User: A lone tyrosine is the only aromatic residue in this site on a bacterial fasciclin domain-containing protein, among many charged side chains and several methionines. I have a nanobody design against it.

The target is: MGFGLVSTSPSEAATKKHHRHHHHTAACNHLGNGIVGVASKNKDLTTTVTAIKKAGLVGALSGPGPLTVFAPTNEGWAKMPKDQREGLMNDPKRLKDVLTYHVVKGKFDAAALDGKRSIKTLEGQDLMLDNKDGKLIVDGCIVTTPDVKTSNGIVHLIDAVAMPERGK

The starting nanobody is: DVQLVESGGGLVQAGGSLGLSCAASGTTYYVIFMGWYRQAPGKQREMVATSTPSGITEYADSAKGRFTISRDNAKNTVYLQMNSLKPEDTAVYYCNYVTRQAGFPRQHYWGQGTQVTVSS

Here is the predicted structure of the unmutated complex.
């Protein structure tokens, strides 16, 4: 019975514990430099952060990435009729589909997005890209603040909620 | 609702040119992209060319180098200039507008089509 595959000292366990530590400890409050942490500090993104929590996406958006997130501002959410917005916020499965439609694998700053026709989302459908009057357009939503850098990706603030197609 | 009116179709000899236009009325919140599709007898409708409002385009392989999509955003009109036409370009050509309203999925609008016939 030689050495098993589990041959760790306390110091080695301490250096490797971050993956178990994150999975076993409370919320990612100490990911202040990641997407969720940066979004949580932005007063214009409180509704989006609430939606991320309600959809159970904090863990997914706190991973190593890189991820690019198109985050609707509070004004962007307010463009949705109140009953529709509240109905969406109270339907975690549908909310997850809508929010993952705002998430792209990879690190795409505004320059990397310029001139692209479309980009595939985690939800599976494409966002359609354009540039109008010097502003990046994502699925008809205007990017109001591009290139918010985080430790695990980029956040672009948008002026409306993009909605994936249903059916087909 | 959005209504689309195509014009410019007709009969043309092979090697000739034809320009299509499509005027949109009743436009809603945002136009995401616009384009032209075609359907030949016994075939499925296929993309020919699309454009975003800013002019980011995509062409089917069969159209590249011969067809040019353009638009006049102020008139809500999209155009397809077709050059070096071949008999296999014979089809009904449909314009397509795709729009977004805040908080709603994309909506596709189609015209009734305009016939293009290319004689050999």
């Amino acid at each position: 019975m030689g050495f098993g595959l589990v041959s760790t000292s306390p110091s080695e366990a301490a250096t490797k514990k971050h993956h178990r530590h994150h999975h076993h400890t409370a919320a990612c409050n100490h990911l202040g430099n990641g997407i969720v942490g940066v979004a949580s500090k932005n007063k214009d993104l409180t509704t989006t952060v609430t939606a991320i929590k309600k959809a159970g996406l904090v863990g997914a958006l706190s991973g190593p990435g890189p991820l690019t997130v198109f985050a609707p501002t509070n004004e962007g959410w307010a463009k949705m009729p109140k009953d529709q917005r509240e109905g969406l916020m109270n339907d975690p499965k549908r909310l997850k589909d809508v929010l993952t439609y705002h998430v792209v694998k990879g690190k795409f700053d505004a320059a990397a997005l310029d001139g692209k026709r479309s980009i595939k989302t985690l939800e599976g459908q494409d966002l359609m890209l354009d540039n109008k009057d010097g502003k990046l357009i994502v699925d008809g939503c205007i990017v109001t603040t591009p290139d918010v850098k985080t430790s695990n990706g980029i956040v672009h603030l948008i002026d409306a909620v993009a909605m994936p197609e249903r059916g087909k | 609702d959005v209504q689309l009116v195509e014009s410019g179709g007709g009969l043309v000899q092979a090697g000739g040119s034809l320009g299509l236009s499509c005027a949109a009325s009743g436009t809603t919140y945002y136009v995401i992209f616009m384009g032209w599709y075609r359907q030949a007898p016994g075939k499925q409708r296929e993309m020919v060319a699309t454009s975003t409002p800013s002019g980011i385009t995509e062409y089917a392989d069969s159209a590249k180098g011969r067809f040019t999509i353009s638009r006049d955003n102020a008139k809500n009109t999209v155009y397809l200039q077709m050059n070096s036409l071949k008999p296999e370009d014979t089809a009904v050509y449909y314009c397509n507008y795709v729009t977004r309203q805040a908080g709603f999925p994309r909506q596709h609008y189609w015209g009734q089509g305009t016939q293009v016939t290319v004689s050999s």

How do the two meet?

Model: All structures and outcomes here come from computation, not experiment. Numbering runs sequentially along each chain, without an antibody scheme. The binder's CDR1 rests on target M128, D139 and G140, its CDR2 lies against target R117 and D130, and its CDR3 reaches target Q84, D139, E165 and that tyrosine, Y101. Each trial is compared with the working design, the best so far, which is initially this nanobody.

User: Is the R106Y variant expected to keep, gain or lose binding?

Model: It is likely to lose a great deal. Binder R106, in CDR3, forms salt bridges with target D139 and E165 and hydrogen bonds with target Y101 and the D126 backbone. The variant cannot be placed reliably, probably because a neutral ring cannot replace a positive group that donates several hydrogen bonds in an acidic patch.

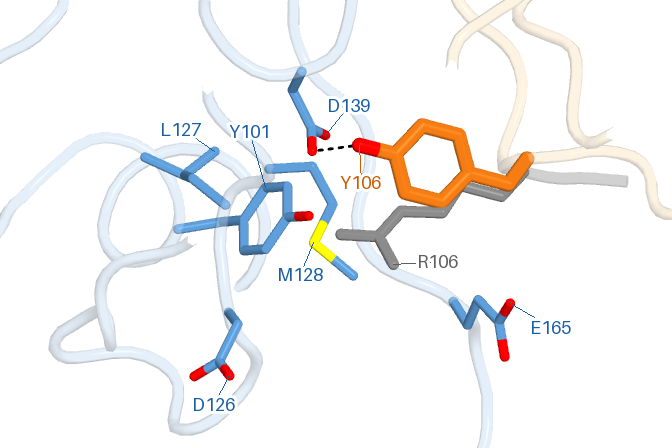
R106Y is shown near target Y101, D126, D139 and E165, with the old side chain gray, the new one orange and target residues blue. The close-ups each come from a single predicted structure, whose polar contacts are dashed; some don't hold up in repeat predictions, and the text doesn't count them.

User: Is Y30G/S51G/E58L a stronger or weaker binder than the working design?

Model: Much weaker, by prediction. Binder Y30 in CDR1 rests on target G140, while in CDR2, S51 grazes target R117 and E58 forms a salt bridge with it. The variant has no dependable pose. Losing the charge pair or loosening the loops with glycines could hurt, but the effects cannot be separated.

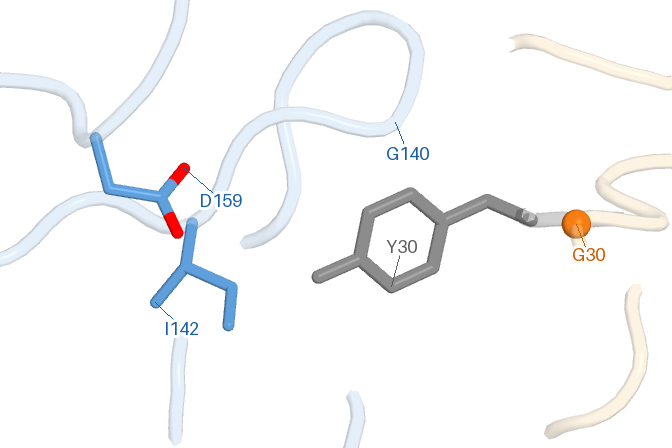
Y30G is shown with target G140, I142 and D159.

User: Say whether I32T/I56V/P105M raises binding.

Model: It doesn't; predicted binding falls sharply. Binder I32 lies against target M128 and D139, binder I56 against target G115 and R117, and binder P105 brushes target M163 to E165. No trustworthy pose emerges afterward. Less hydrophobic surface, or a floppier CDR3 without its proline, might be responsible.

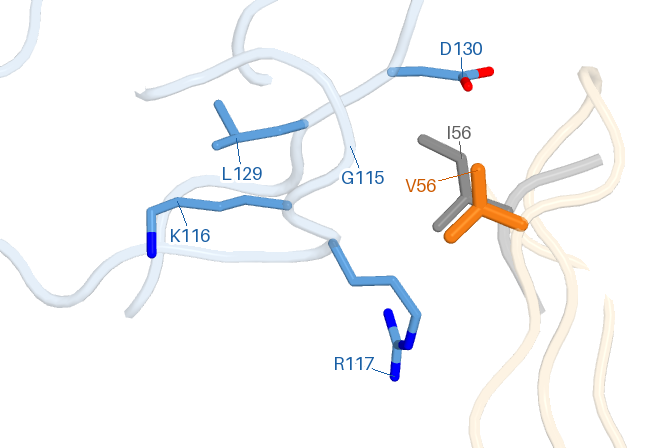
I56V is shown with target G115, R117 and D130.

User: After S51Y, how well does the nanobody bind?

Model: Probably about as well as before. The serine only skims target R117, and the tyrosine finds no lasting contact, though binder E58 now also leans on that arginine. The ring seems to lie outside the interface, and it is not kept.

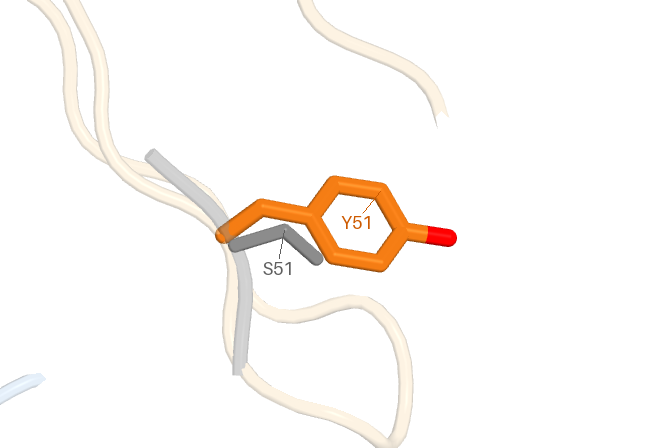
S51Y is shown with no target residue close enough to draw.

User: Should I expect S54T to keep, gain or lose binding?

Model: It is likely to lose binding. Binder S54, in CDR2, hydrogen-bonds to target D130 through both backbone and side chain, and to the target N131 backbone. Threonine adds packing against target D130 and K132, and binder F33 and E58 settle against target R117, but the backbone bond to D130 disappears. The branched side chain may shift the turn enough to outweigh those gains.

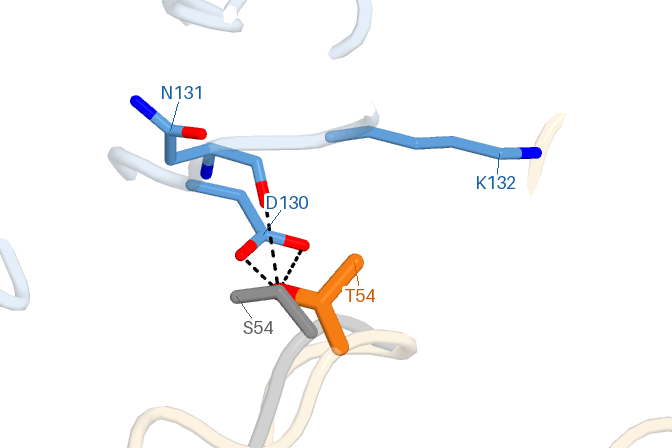
S54T is shown with target D130, N131 and K132.

User: Is P53K stronger or weaker than the working design?

Model: Neither; it is predicted to be about on par. The proline hardly reaches target D130, whereas lysine, which has a backbone NH, makes a backbone hydrogen bond to it. Lost rigidity in CDR2 may offset that bond. Proline stays.

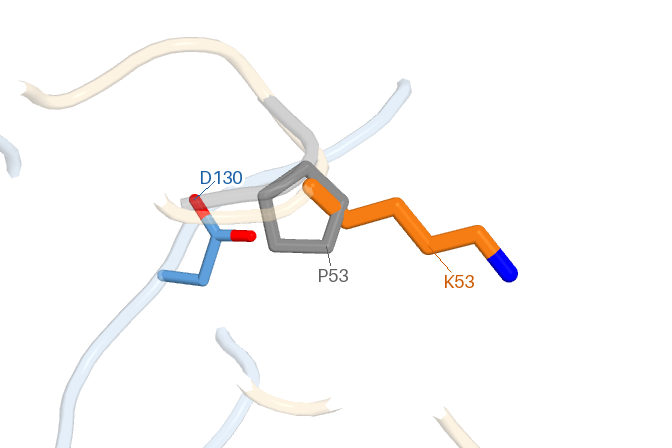
P53K is shown with target D130.

User: Does T52Y raise binding?

Model: No, it greatly lowers predicted binding. Binder T52 sits against target D130 and hydrogen-bonds to it. With tyrosine, no convincing complex forms, which suggests that the ring is too large here and carries its hydroxyl too far out.

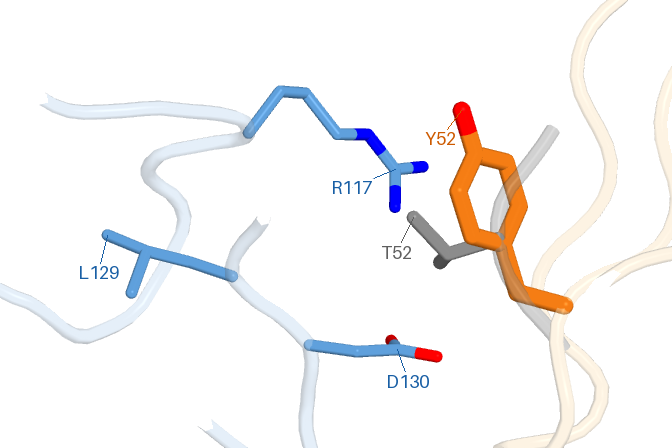
T52Y is shown with target R117, L129 and D130.

User: How well does the nanobody bind after S54H/I56V/F104Y?

Model: Probably better than before, so this becomes the working design. Binder H54 keeps both hydrogen bonds to target D130 and trades the bond to the N131 backbone for packing along target D130, N131 and K132. Binder V56 still touches target R117 but leaves G115, and binder Y104 rests on target Q84 as phenylalanine does. Histidine offers both a flat surface and polar atoms, though this trial alone cannot credit any one substitution.

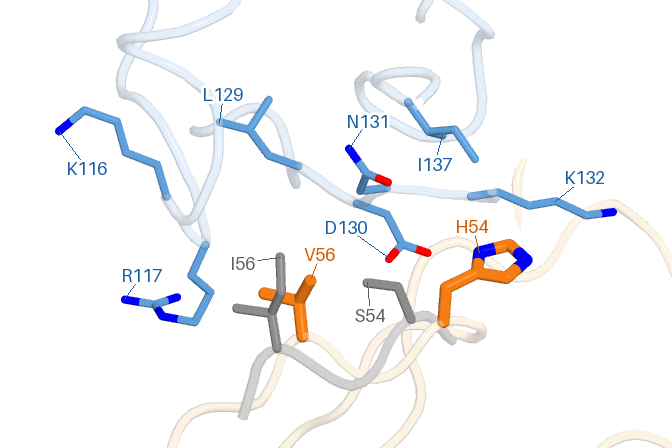
S54H and I56V are shown with target R117, D130, N131 and K132.

User: Is T52S/G103R/Y104I expected to keep, gain or lose binding?

Model: It is likely to lose heavily. Binder T52 contacts target M128 and bonds to D130. In CDR3, G103 lies lightly against target M80, Q84 and M163, and binder Y104 covers Q84. The variant's placement is uncertain. Arginine may crowd the glycine's space while the other substitutions remove packing.

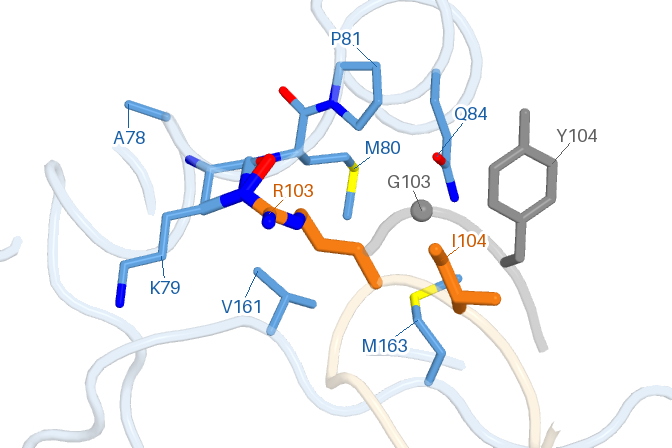
G103R and Y104I are shown with target K79, M80, Q84 and M163.

User: Does F33V make a stronger or weaker binder?

Model: Neither, as modelled. Valine at this CDR1 position touches target M128 just as phenylalanine does, so a smaller hydrophobic group appears sufficient in this design. Binder E58 loses its salt bridge with target R117 at no clear net cost. F33 stays.

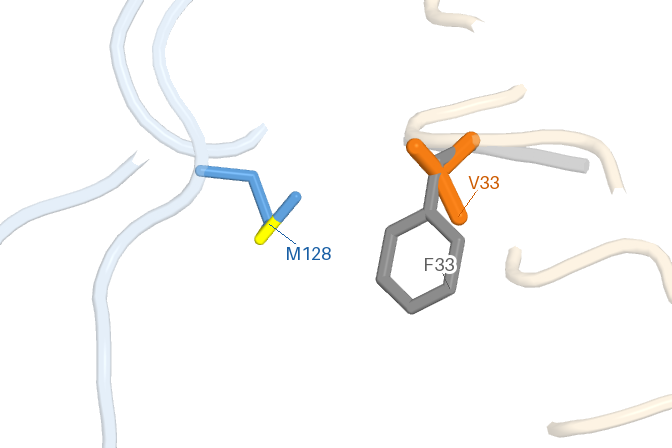
F33V is shown with target M128.

User: Say whether H54S raises binding.

Model: It doesn't; it lowers predicted binding. Serine keeps both hydrogen bonds to target D130 but lacks histidine's packing on target D130, N131 and K132. Because binder V56 and Y104 remain, this reversal isolates a contribution from histidine. Taken with S54T, it suggests that the position benefits from added packing that leaves the hydrogen bonds intact.

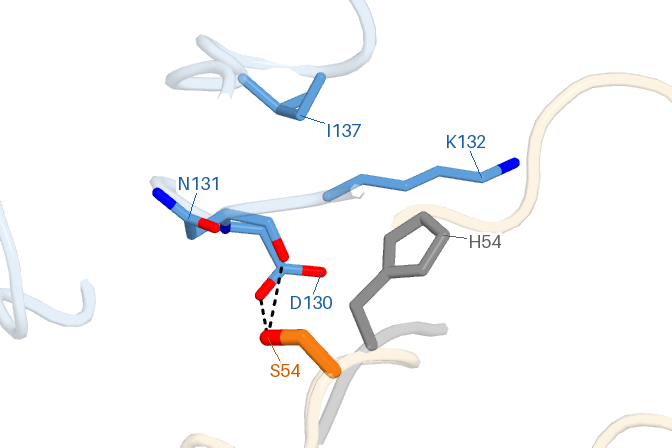
H54S is shown with target D130, N131 and K132.

User: After F33Y/H54W/R100Y, how well does it bind?

Model: Probably far less well. Binder F33 contacts target M128, binder H54 holds target D130, and binder R100, in CDR3, bonds to the target backbone at D139 and G140. No reliable pose survives. Tryptophan may be too bulky, and tyrosine may fail to replace arginine's several donors, but no single cause is established.

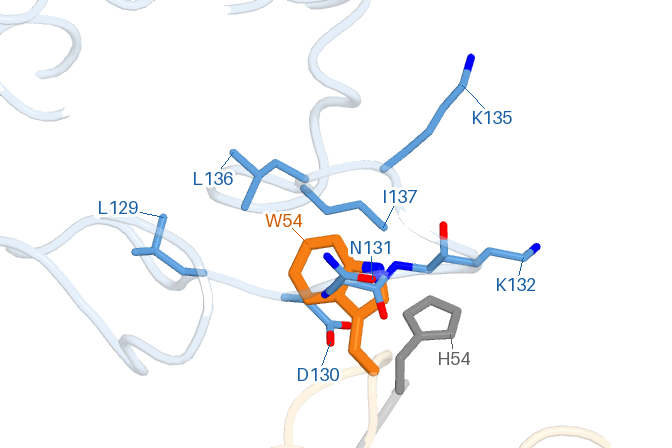
H54W, laid onto the earlier design's pose, is shown with target D130, N131, K132 and I137.

User: Would H54F/Y104W/P105S keep, gain or lose binding?

Model: It is likely to lose by a wide margin. Beforehand, binder H54 bonds to target D130, binder Y104 meets target Q84, and binder P105 skirts target M163 to R166. The new contacts are too uncertain to describe. Phenylalanine's side chain cannot hydrogen-bond, and the other two substitutions may reshape CDR3; any of them could contribute.

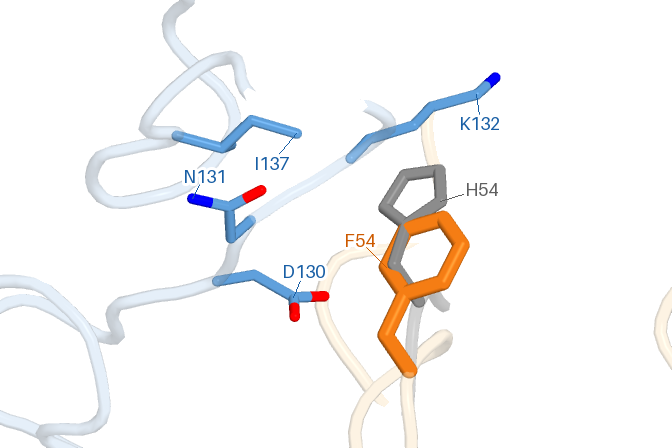
H54F is shown with target D130, N131 and K132.

User: Is H108T stronger or weaker than the working design?

Model: Stronger, by prediction, and it is carried forward. Binder H108, in CDR3, hydrogen-bonds to target E165, and threonine does so through both side chain and backbone. Binder R106 gains a backbone bond with target M163, binder V98 meets target M128, and binder F33 reaches target R117. In exchange, binder H54, V56 and R100 lose contact with target N131, R117 and the G140 backbone, respectively. The smaller residue may let CDR3 sit closer.

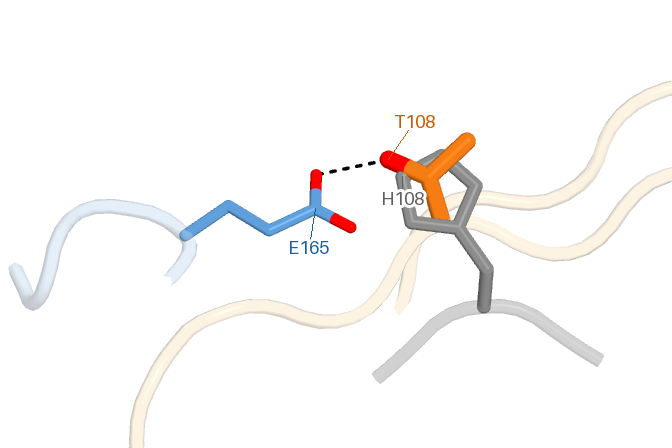
H108T is shown with target E165.

User: Does F33V raise binding in this working design?

Model: No, it lowers predicted binding. Binder F33 now spans target R117 and M128, while valine reaches only M128. Binder V98 also leaves target M128, and binder R100 swaps a backbone partner from target V161 to G140, although binder V56 regains target R117. The ring's added contact with arginine may explain why a previously neutral substitution now has a cost.

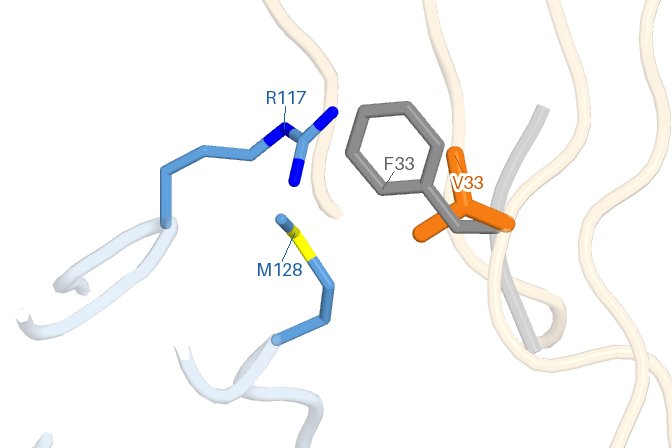
F33V is shown with target R117 and M128.

User: After Y30E, how well does the nanobody bind?

Model: Probably better than before, and the substitution is kept. The tyrosine in CDR1 rests on target G140, whereas glutamate scarcely reaches it. These contacts do not explain the gain.

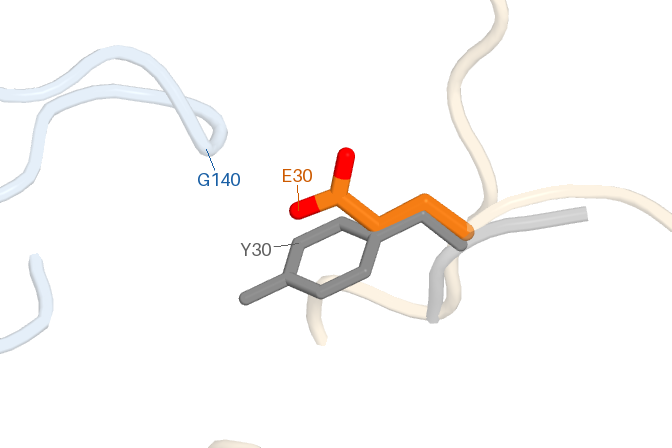
Y30E is shown with target G140.

User: Which design comes out best overall?

Model: The one carrying Y30E/S54H/I56V/F104Y/H108T. It is predicted to bind far better than the start, with a confidently modelled interface.

Its sequence is: DVQLVESGGGLVQAGGSLGLSCAASGTTYEVIFMGWYRQAPGKQREMVATSTPHGVTEYADSAKGRFTISRDNAKNTVYLQMNSLKPEDTAVYYCNYVTRQAGYPRQTYWGQGTQVTVSS

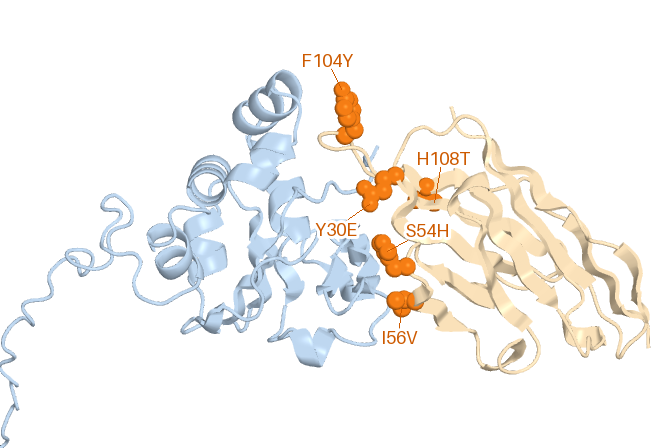
The whole final complex is shown with the target pale blue, the binder pale orange and the side chains that differ from the start as orange spheres.

User: What does this target want from a binder?

Model: The predictions favor a CDR3 rich in hydrogen-bond donors. Binder R106 pairs with target D139 and bonds to target Y101 and the D126 backbone. Binder R100 holds the target backbone at D139 and V161, and a small polar threonine at binder 108 engages target E165.

In CDR2, they favor compact polar residues around target D130: threonine at binder 52, and at binder 54 a histidine, which both bonds and packs, over serine or threonine. Target M128 suits hydrophobic partners such as binder F33 and V98. Glutamate is preferred to tyrosine at binder 30 for unclear reasons, while binder V56 and Y104 are compatible but have no isolated benefit. The single substitutions at binder 51 and 53 make little difference.

The predictions argue against tyrosine at binder 52 or 106, and against shrinking binder F33 to valine once T108 is present. Combinations that put large hydrophobic rings at binder 54, or replace binder R100, G103 or P105, are also best avoided, although the blame within them remains unresolved.